Student: How can a helical minibinder grip a site that mixes greasy side chains, exposed backbone and acidic residues, each calling for different chemistry?
The target is the YjcQ protein from an unclassified Collinsella: MKLSRPFSMTSEKTRRKRGKRHGNATSTGNSSTASGASMAKNDYHVIVYRILLYLYTCLKGGEDVDPKRLDEIALAAGANERYWHYILCSLLDYGFISGAVRVEVDNTFDRVYGLDGACITPRGIEYLTDNSFMAKVRKFLKDAKDIAPFI
The starting binder is: EEEEEEEEAEEEAEDEAEDNEQYRRQMRWYFRRRAEAENEDEVRLLIRFLRALLRQMSNMSPRQRRRVRRRIRRLRRRLRRLRARRAQ

Backbone model:
């Protein structure tokens, strides 16, 4: 089974072990991250926020989930199929949503179908409302609407 | 088989009467996609979906499980027919 490389956390542990910083005259001025202010429309946390917010809205309103609204989120983000299903699988794995069906396919990435049955979980609600990344996304989206729709 | 269409319509109505909301929603997905499935790959996907559903949905009743297994059998017959036509 070939997983999409679950991320290169490996590259993070790339030992920047260059001691005397001879090799790394990098960015001097600003070692701080800086311009983390902007988020891409396909940012992982932005997509997660929109999925969870929609599902939470359906739950609170007693409305059925409409898979077309979820498809619209993927389309608006420009998310390719592999990335979209990776996100959906991660939401299932973290326990933020339940009810959708994870389907294994030989020699390629798992897919998530049956979004009609998806529901946000209490853990997903807590993540949506209390998590710092979700708060940053909420602010980013609010600011973009105030200045200019970024979609 | 020609009667499969009538059986599926009856089963779809029965599914909508089930108390199990998760089951109803997954069957809506299934019937929507089944209406559009035309080739071997799409039929295989439906089979994989139903098998995954049997493994992942813990609150299916024995009657609901029997219905899903029957649907898998129909899809496998359809897959064989599609393969037979391609071989000709």
């Amino acid at each position: 089974m070939k997983l999409s490389r679950p991320f290169s956390m490996t590259s993070e542990k790339t030992r920047r072990k260059r001691g005397k910083r001879h090799g790394n005259a990098t960015s001097t001025g600003n070692s701080s991250t800086a311009s983390g202010a902007s988020m891409a429309k396909n940012d992982y946390h932005v997509i997660v926020y929109r999925i969870l917010l929609y599902l939470y809205t359906c739950l609170k309103g007693g409305e059925d989930v409409d898979p077309k609204r979820l498809d619209e989120i993927a389309l608006a983000a420009g998310a390719n199929e592999r990335y979209w299903h990776y996100i959906l699988c991660s939401l299932l794995d973290y326990g933020f949503i339940s009810g959708a069906v994870r389907v294994e396919v030989d020699n390629t990435f798992d897919r998530v179908y049956g979004l009609d049955g998806a529901c946000i979980t209490p853990r997903g609600i807590e993540y949506l409302t209390d998590n710092s990344f979700m708060a940053k996304v909420r602010k980013f989206l609010k600011d973009a609407k105030d200045i200019a729709p970024f979609i | 088989e020609e009667e499969e269409e009538e059986e599926e319509a009856e089963e779809e109505a029965e599914d909508e009467a089930e108390d199990n909301e998760q089951y109803r929603r997954q069957m809506r997905w299934y019937f929507r996609r089944r209406a559009e499935a035309e080739n071997e790959d799409e039929v295989r996907l439906l089979i994989r979906f139903l098998r995954a559903l049997l493994r992942q949905m813990s609150n299916m009743s024995p009657r609901q499980r029997r219905r899903v297994r029957r649907r898998i059998r129909r899809l496998r017959r359809r897959l064989r027919r599609l393969r037979a036509r391609r071989a000709q």

Tutor: It presents two helices, the second and third. All structures and effects here come from comparing computed models, not from measurement. Each mutant is judged against the reference, the best design so far.

Student: What affinity change is expected from Arg25Glu in the binder?

Tutor: A large decrease. Arg25, on helix 2, forms a salt bridge with target Asp64 and lies against Asp116 and Gly117. The mutant has no reliable placement, plausibly because those aspartates repel glutamate.

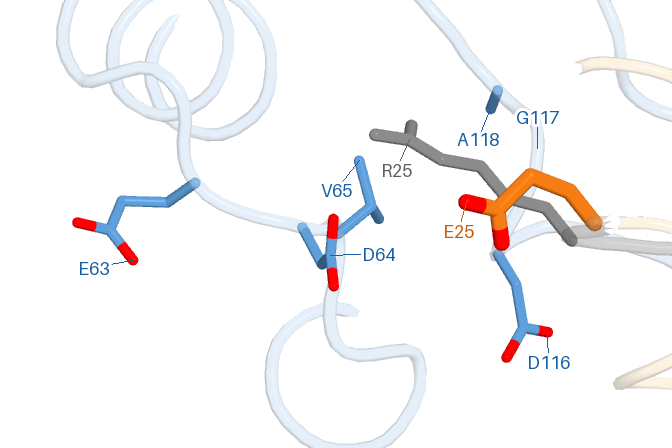
Arg25Glu near target Asp64, Asp116 and Gly117, with the old side chain gray, the new one orange and target residues blue. Only one of the repeated predictions is pictured each time, with dashes for its possible hydrogen bonds; the text follows the consensus of the predictions, so the two can differ.

Student: Does Gln26His gain or lose affinity?

Tutor: It is predicted to lose affinity. Gln26, on helix 2, hydrogen-bonds to the backbone of target Gly99 and Gly114. Histidine keeps the first bond but loses the second, along with packing against target Val101.

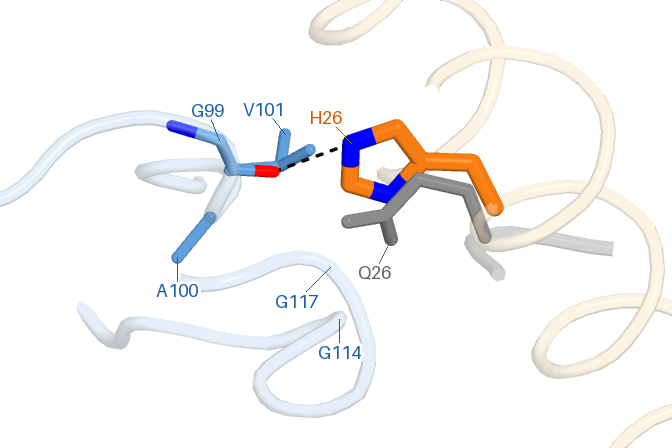
Gln26His beside target Gly99, Val101 and Gly114.

Student: Is Arg25Gly an improvement or a regression?

Tutor: Neither; predicted binding is on par, so the reference stays. The salt bridge goes, while binder Gln22 gains a hydrogen bond to target Ser98 and binder Leu53 settles against target Val101. Losing the positive charge seems tolerable where reversing it is not.

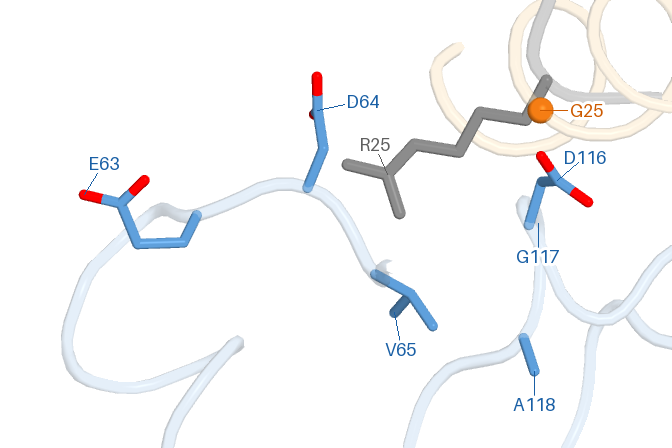
Arg25Gly near target Asp64, Asp116 and Gly117.

Student: If built, would Leu53Met beat the reference?

Tutor: Probably not; it would fall far short. Both side chains on helix 3 only graze target Val101, so the contacts don't explain the loss.

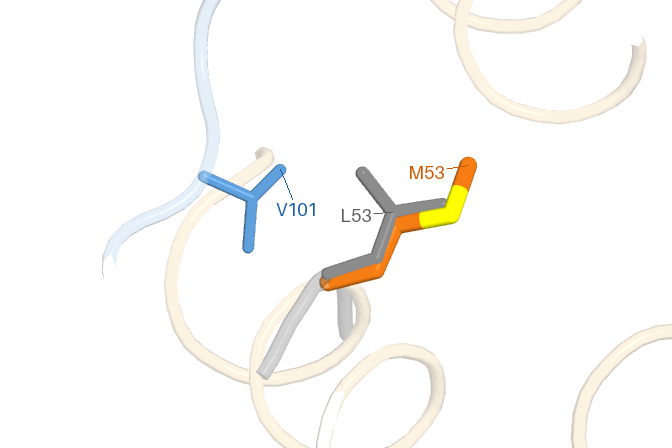
Leu53Met beside target Val101.

Student: How does Ala52Tyr compare with the reference?

Tutor: It probably underperforms badly. Ala52, on helix 3, sits just at the edge of target Val101, Arg102 and Val103. With tyrosine, no dependable complex emerges, suggesting too little room for a ring.

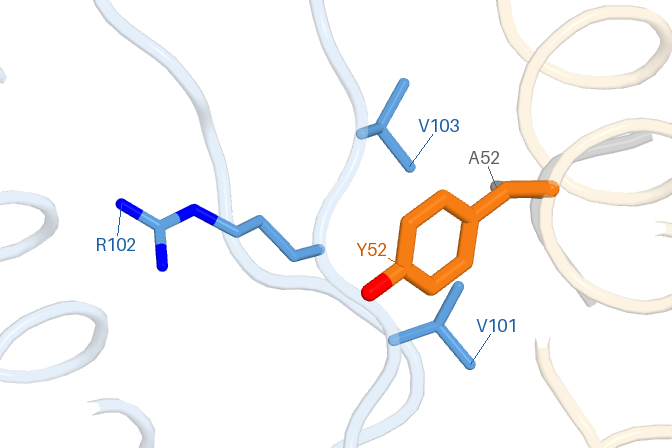
Ala52Tyr laid onto the reference pose, by target Val101, Arg102 and Val103.

Student: Any binding benefit from Gln56Trp?

Tutor: None; it is a large predicted liability. Gln56, on helix 3, rests against target Arg102 and hydrogen-bonds to its backbone. The mutant's placement is uncertain; a bulky indole probably cannot reproduce the amide's geometry.

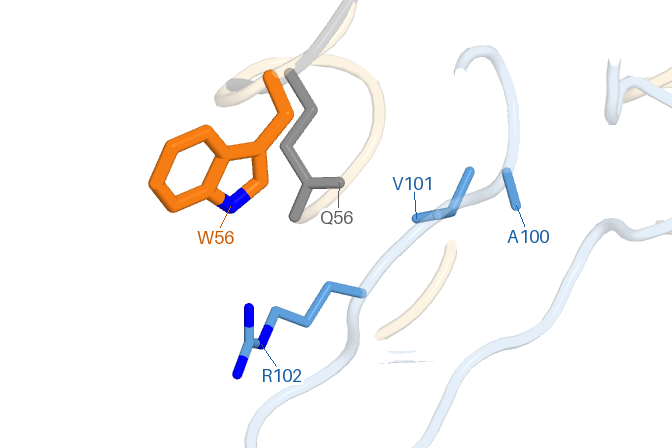
Gln56Trp laid onto the reference pose, by target Arg102.

Student: What should happen to affinity with Gln22Leu plus Trp29Ile?

Tutor: A steep predicted drop, with no clear binding mode. On helix 2, Gln22 only brushes target Gly99, whereas Trp29 covers target Tyr113, Gly114 and Asp116. Losing that broad ring may matter more, but neither substitution is tested alone.

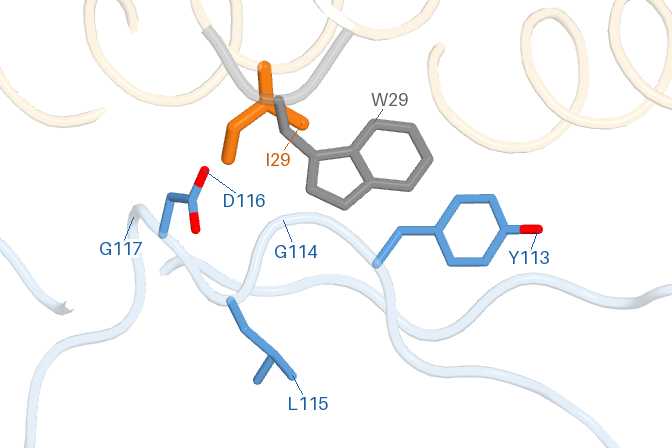
Trp29Ile beside target Tyr113, Gly114 and Asp116.

Student: Does Gln26Phe with Leu53Ser gain or lose affinity?

Tutor: It loses heavily in the prediction, and its position is unresolved. Phenylalanine cannot make glutamine's hydrogen bonds to the target backbone, and serine removes hydrophobic bulk near target Val101. Either could be responsible.

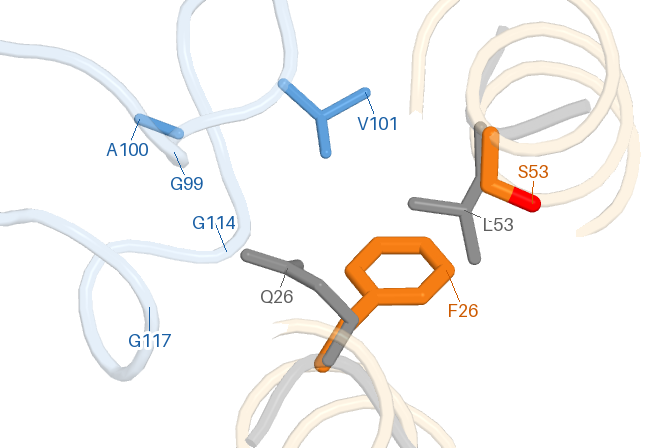
Gln26Phe and Leu53Ser laid onto the reference pose, by target Gly99, Val101 and Gly114.

Student: Is Arg25Phe with Phe49Asn a step forward or back?

Tutor: A long step back, as modelled, without a trustworthy pose. Phe49, on helix 3, nestles against target Val101, Tyr113 and Gly114. Small, polar asparagine probably suits that patch poorly, though the salt bridge to target Asp64 is also removed.

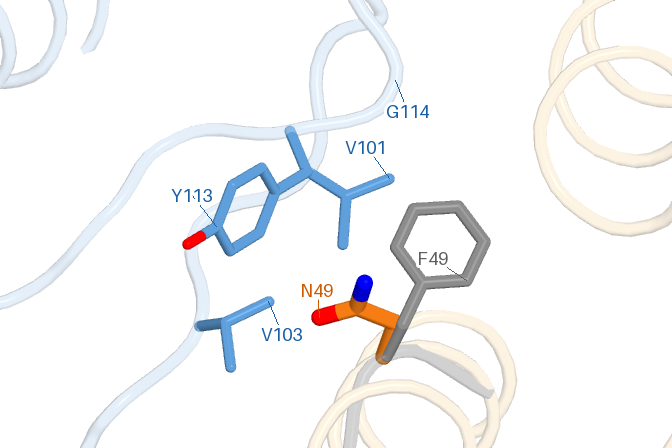
Phe49Asn laid onto the reference pose, by target Val101, Tyr113 and Gly114.

Student: Would Arg32Met bind better than the reference?

Tutor: Probably not; it should be far weaker. Arg32, on helix 2, pairs with target Asp116, which neutral methionine cannot do. The mutant finds no convincing fit, suggesting this salt bridge matters more than Arg25's.

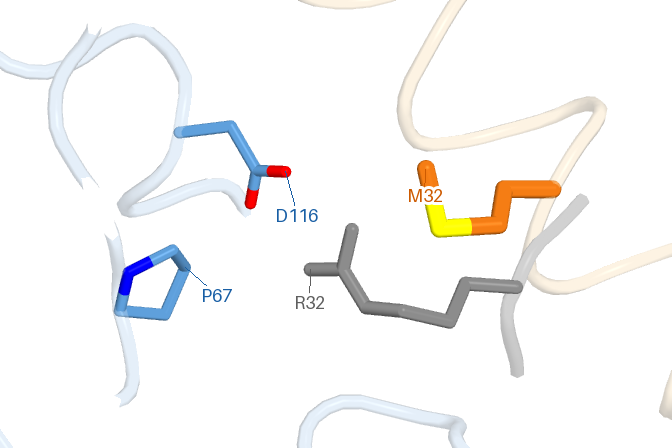
Arg32Met near target Pro67 and Asp116.

Student: How do Arg25His and Trp29Lys fare together?

Tutor: They probably trail the reference by a wide margin, with no settled arrangement. The pair removes both the arginine facing target Asp64 and the ring over target Tyr113. Since binder position 25 tolerates glycine, losing tryptophan is the likelier cause, though unproven.

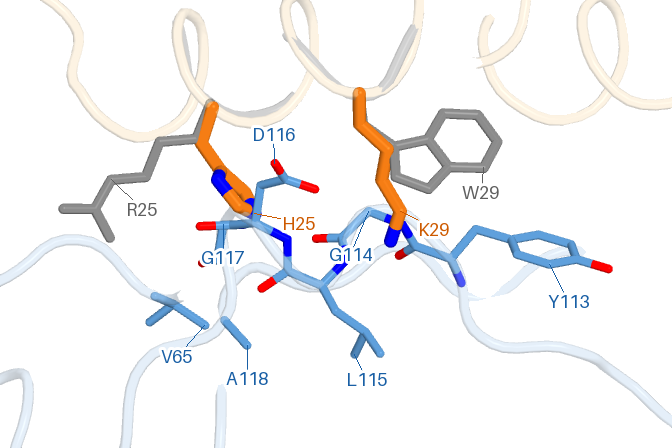
Arg25His and Trp29Lys laid onto the reference pose, by target Tyr113, Gly114 and Asp116.

Student: Does Leu53Thr bring any benefit?

Tutor: No, it is a predicted liability. Threonine, like leucine, hardly reaches target Val101, and new contacts appear between binder Gln22 and target Gly99, and binder Arg48 and target Val103. These don't explain the decline; perhaps leucine supports the binder's own fold better than threonine or methionine.

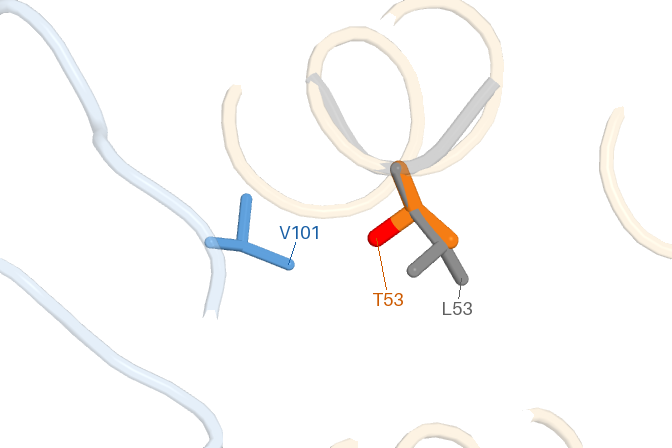
Leu53Thr by target Val101, with the old binder laid onto the new pose.

Student: What affinity change is expected from Arg33Asn with Arg48Lys?

Tutor: An increase, and this mutant becomes the reference. On helix 2, Arg33 has no stable target contact, while asparagine meets target Met9. On helix 3, Arg48 bonds to the backbone of target Glu104 and pairs with Asp106, whereas lysine only skims that loop. The contacts don't readily explain the net gain, and neither substitution can claim it alone.

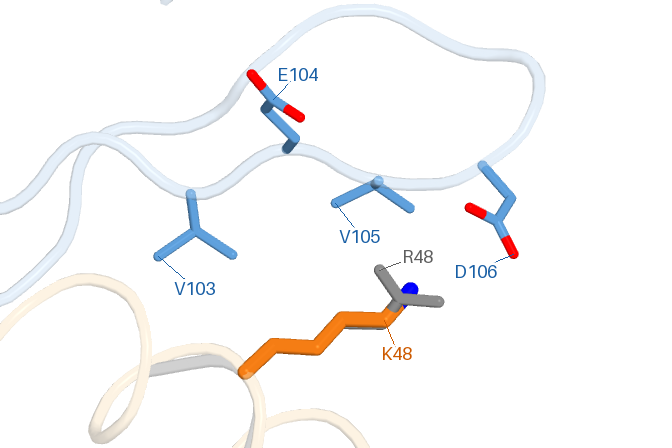
Arg48Lys by target Glu104 and Asp106, with the old binder laid onto the new pose.

Student: On that background, does Glu42Ala with Leu45Phe gain or lose affinity?

Tutor: It is computed to lose a great deal, and cannot be placed reliably. On helix 3, Glu42 scarcely meets target Met9, while Leu45 leans on target Tyr113. Phenylalanine may crowd that contact.

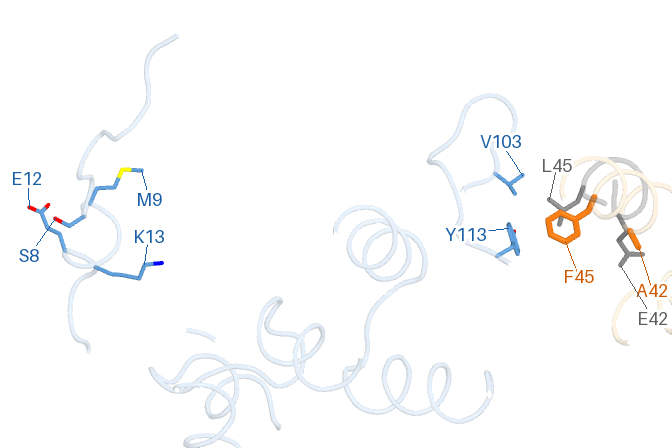
Glu42Ala and Leu45Phe near target Met9, Val103 and Tyr113.

Student: Is Glu36Ile with Leu45Phe an improvement or a regression?

Tutor: A severe predicted regression, again without a clear pose. Glu36, on helix 2, only brushes target Phe7. The shared Leu45Phe is the natural suspect, although it is never isolated.

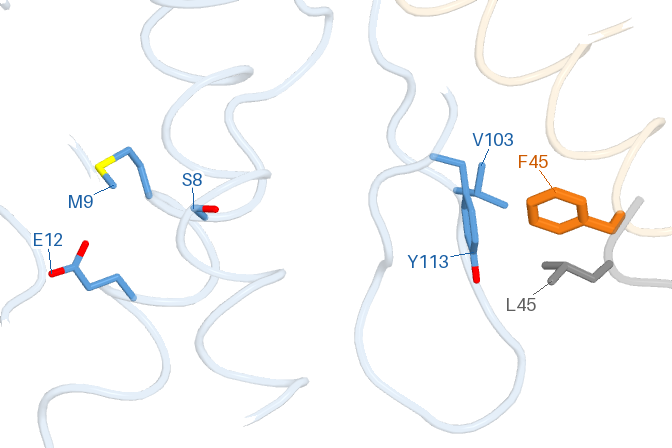
Leu45Phe near target Val103 and Tyr113.

Student: Would Gln26Asn with Phe49Leu beat the reference?

Tutor: Probably not; it would fall well short, and its docking is uncertain. Shorter asparagine may not reach the backbone of target Gly99 and Gly114. Leucine offers less surface to target Val101, Val103, Tyr113 and Gly114, all touched by Phe49 in this reference.

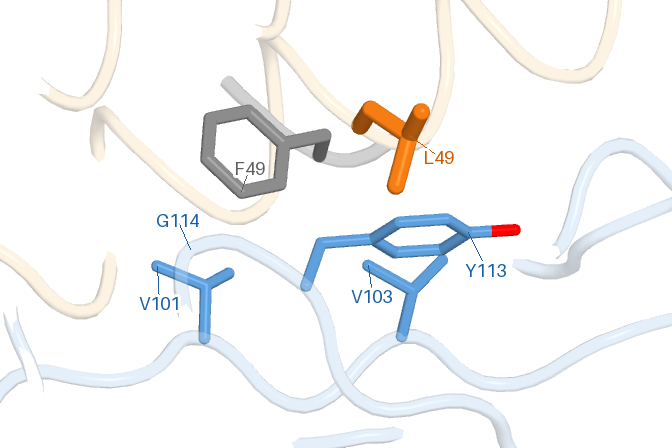
Phe49Leu beside target Val101, Val103 and Tyr113.

Student: How does Gln26His compare with the current reference?

Tutor: It probably underperforms, this time greatly. Histidine again keeps the bond to target Gly99 and loses the one to Gly114, while binder Lys48 gains contact with target Val103. Glutamine's flexible amide seems better at bridging both backbone sites.

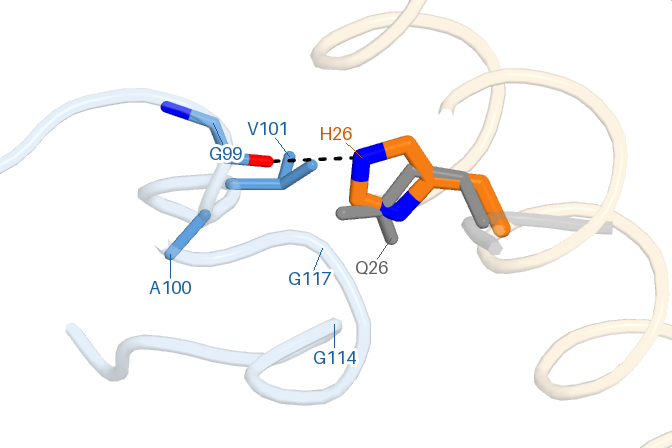
Gln26His beside target Gly99 and Gly114.

Student: Any benefit from Arg28Lys with Phe49Leu?

Tutor: None; predicted binding is far worse, with no dependable placement. Arg28, on helix 2, makes only glancing contact with target Asp64. Both mutants carrying Phe49Leu fare poorly, hinting that the target's hydrophobic patch prefers a ring.

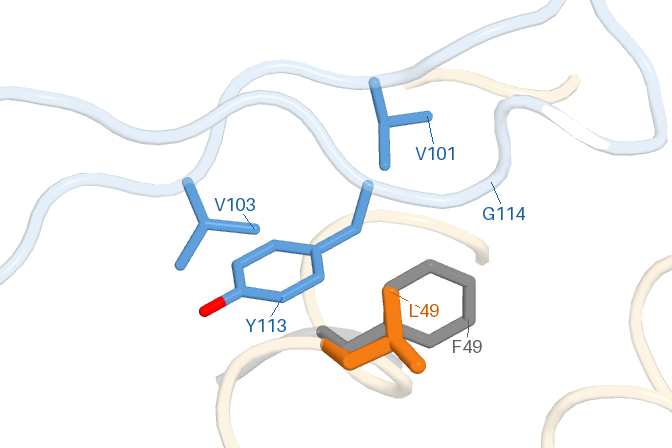
Phe49Leu near target Val101, Val103, Tyr113 and Gly114.

Student: What is the expected affinity change for Phe49Tyr?

Tutor: A large increase, making this the new reference. Tyrosine keeps the ring against target Val101, Val103 and Tyr113, though no longer against Gly114. Its hydroxyl shows no hydrogen bond to the target, so the contacts leave the gain unexplained.

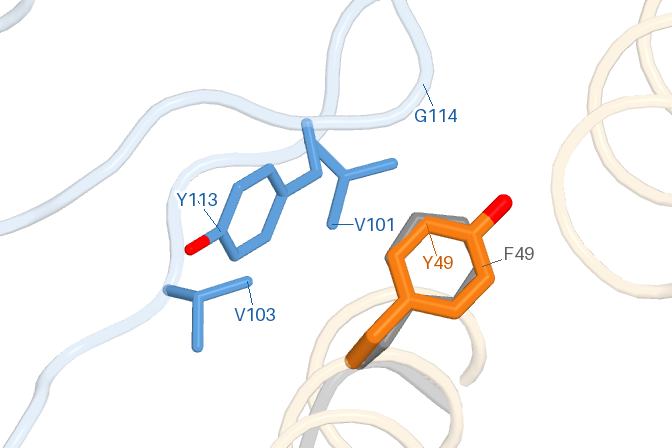
Phe49Tyr beside target Val101, Val103 and Tyr113.

Student: Which design is best overall?

Tutor: The one carrying Arg33Asn, Arg48Lys and Phe49Tyr. Its interface is confidently modelled, and it is predicted to bind far better than the start.
Its sequence is: EEEEEEEEAEEEAEDEAEDNEQYRRQMRWYFRNRAEAENEDEVRLLIKYLRALLRQMSNMSPRQRRRVRRRIRRLRRRLRRLRARRAQ

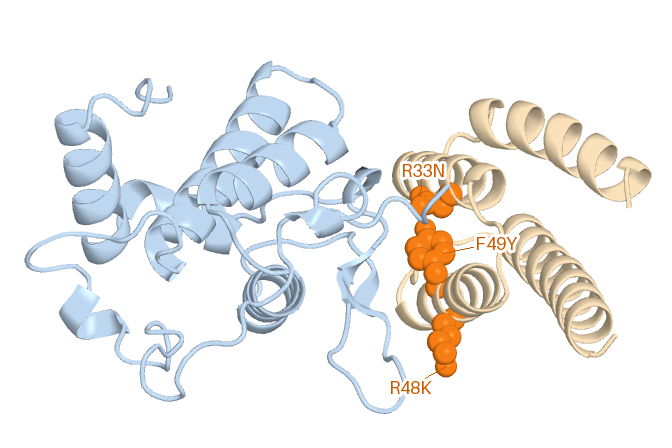
The final complex, with the target pale blue, the binder pale orange and the side chains changed from the start as orange spheres.

Student: So what does this target want from a binder?

Tutor: The predictions favor an aromatic center with precise polar contacts around it. Binder Tyr49 covers the target's valines and Tyr113, with Trp29 alongside. Glutamines at binder positions 26 and 56 bond to exposed target backbone, and Arg32 pairs with target Asp116. Asn33 and Lys48 are supported only as a pair.

They also favor keeping binder position 52 small and leucine at 53, and probably at 45. Position 25 can spare its arginine, but avoid an acid there. Avoid, too, putting rings in place of those glutamines or neutralizing Arg32, and, on the evidence of double mutants, removing the rings at 29 and 49.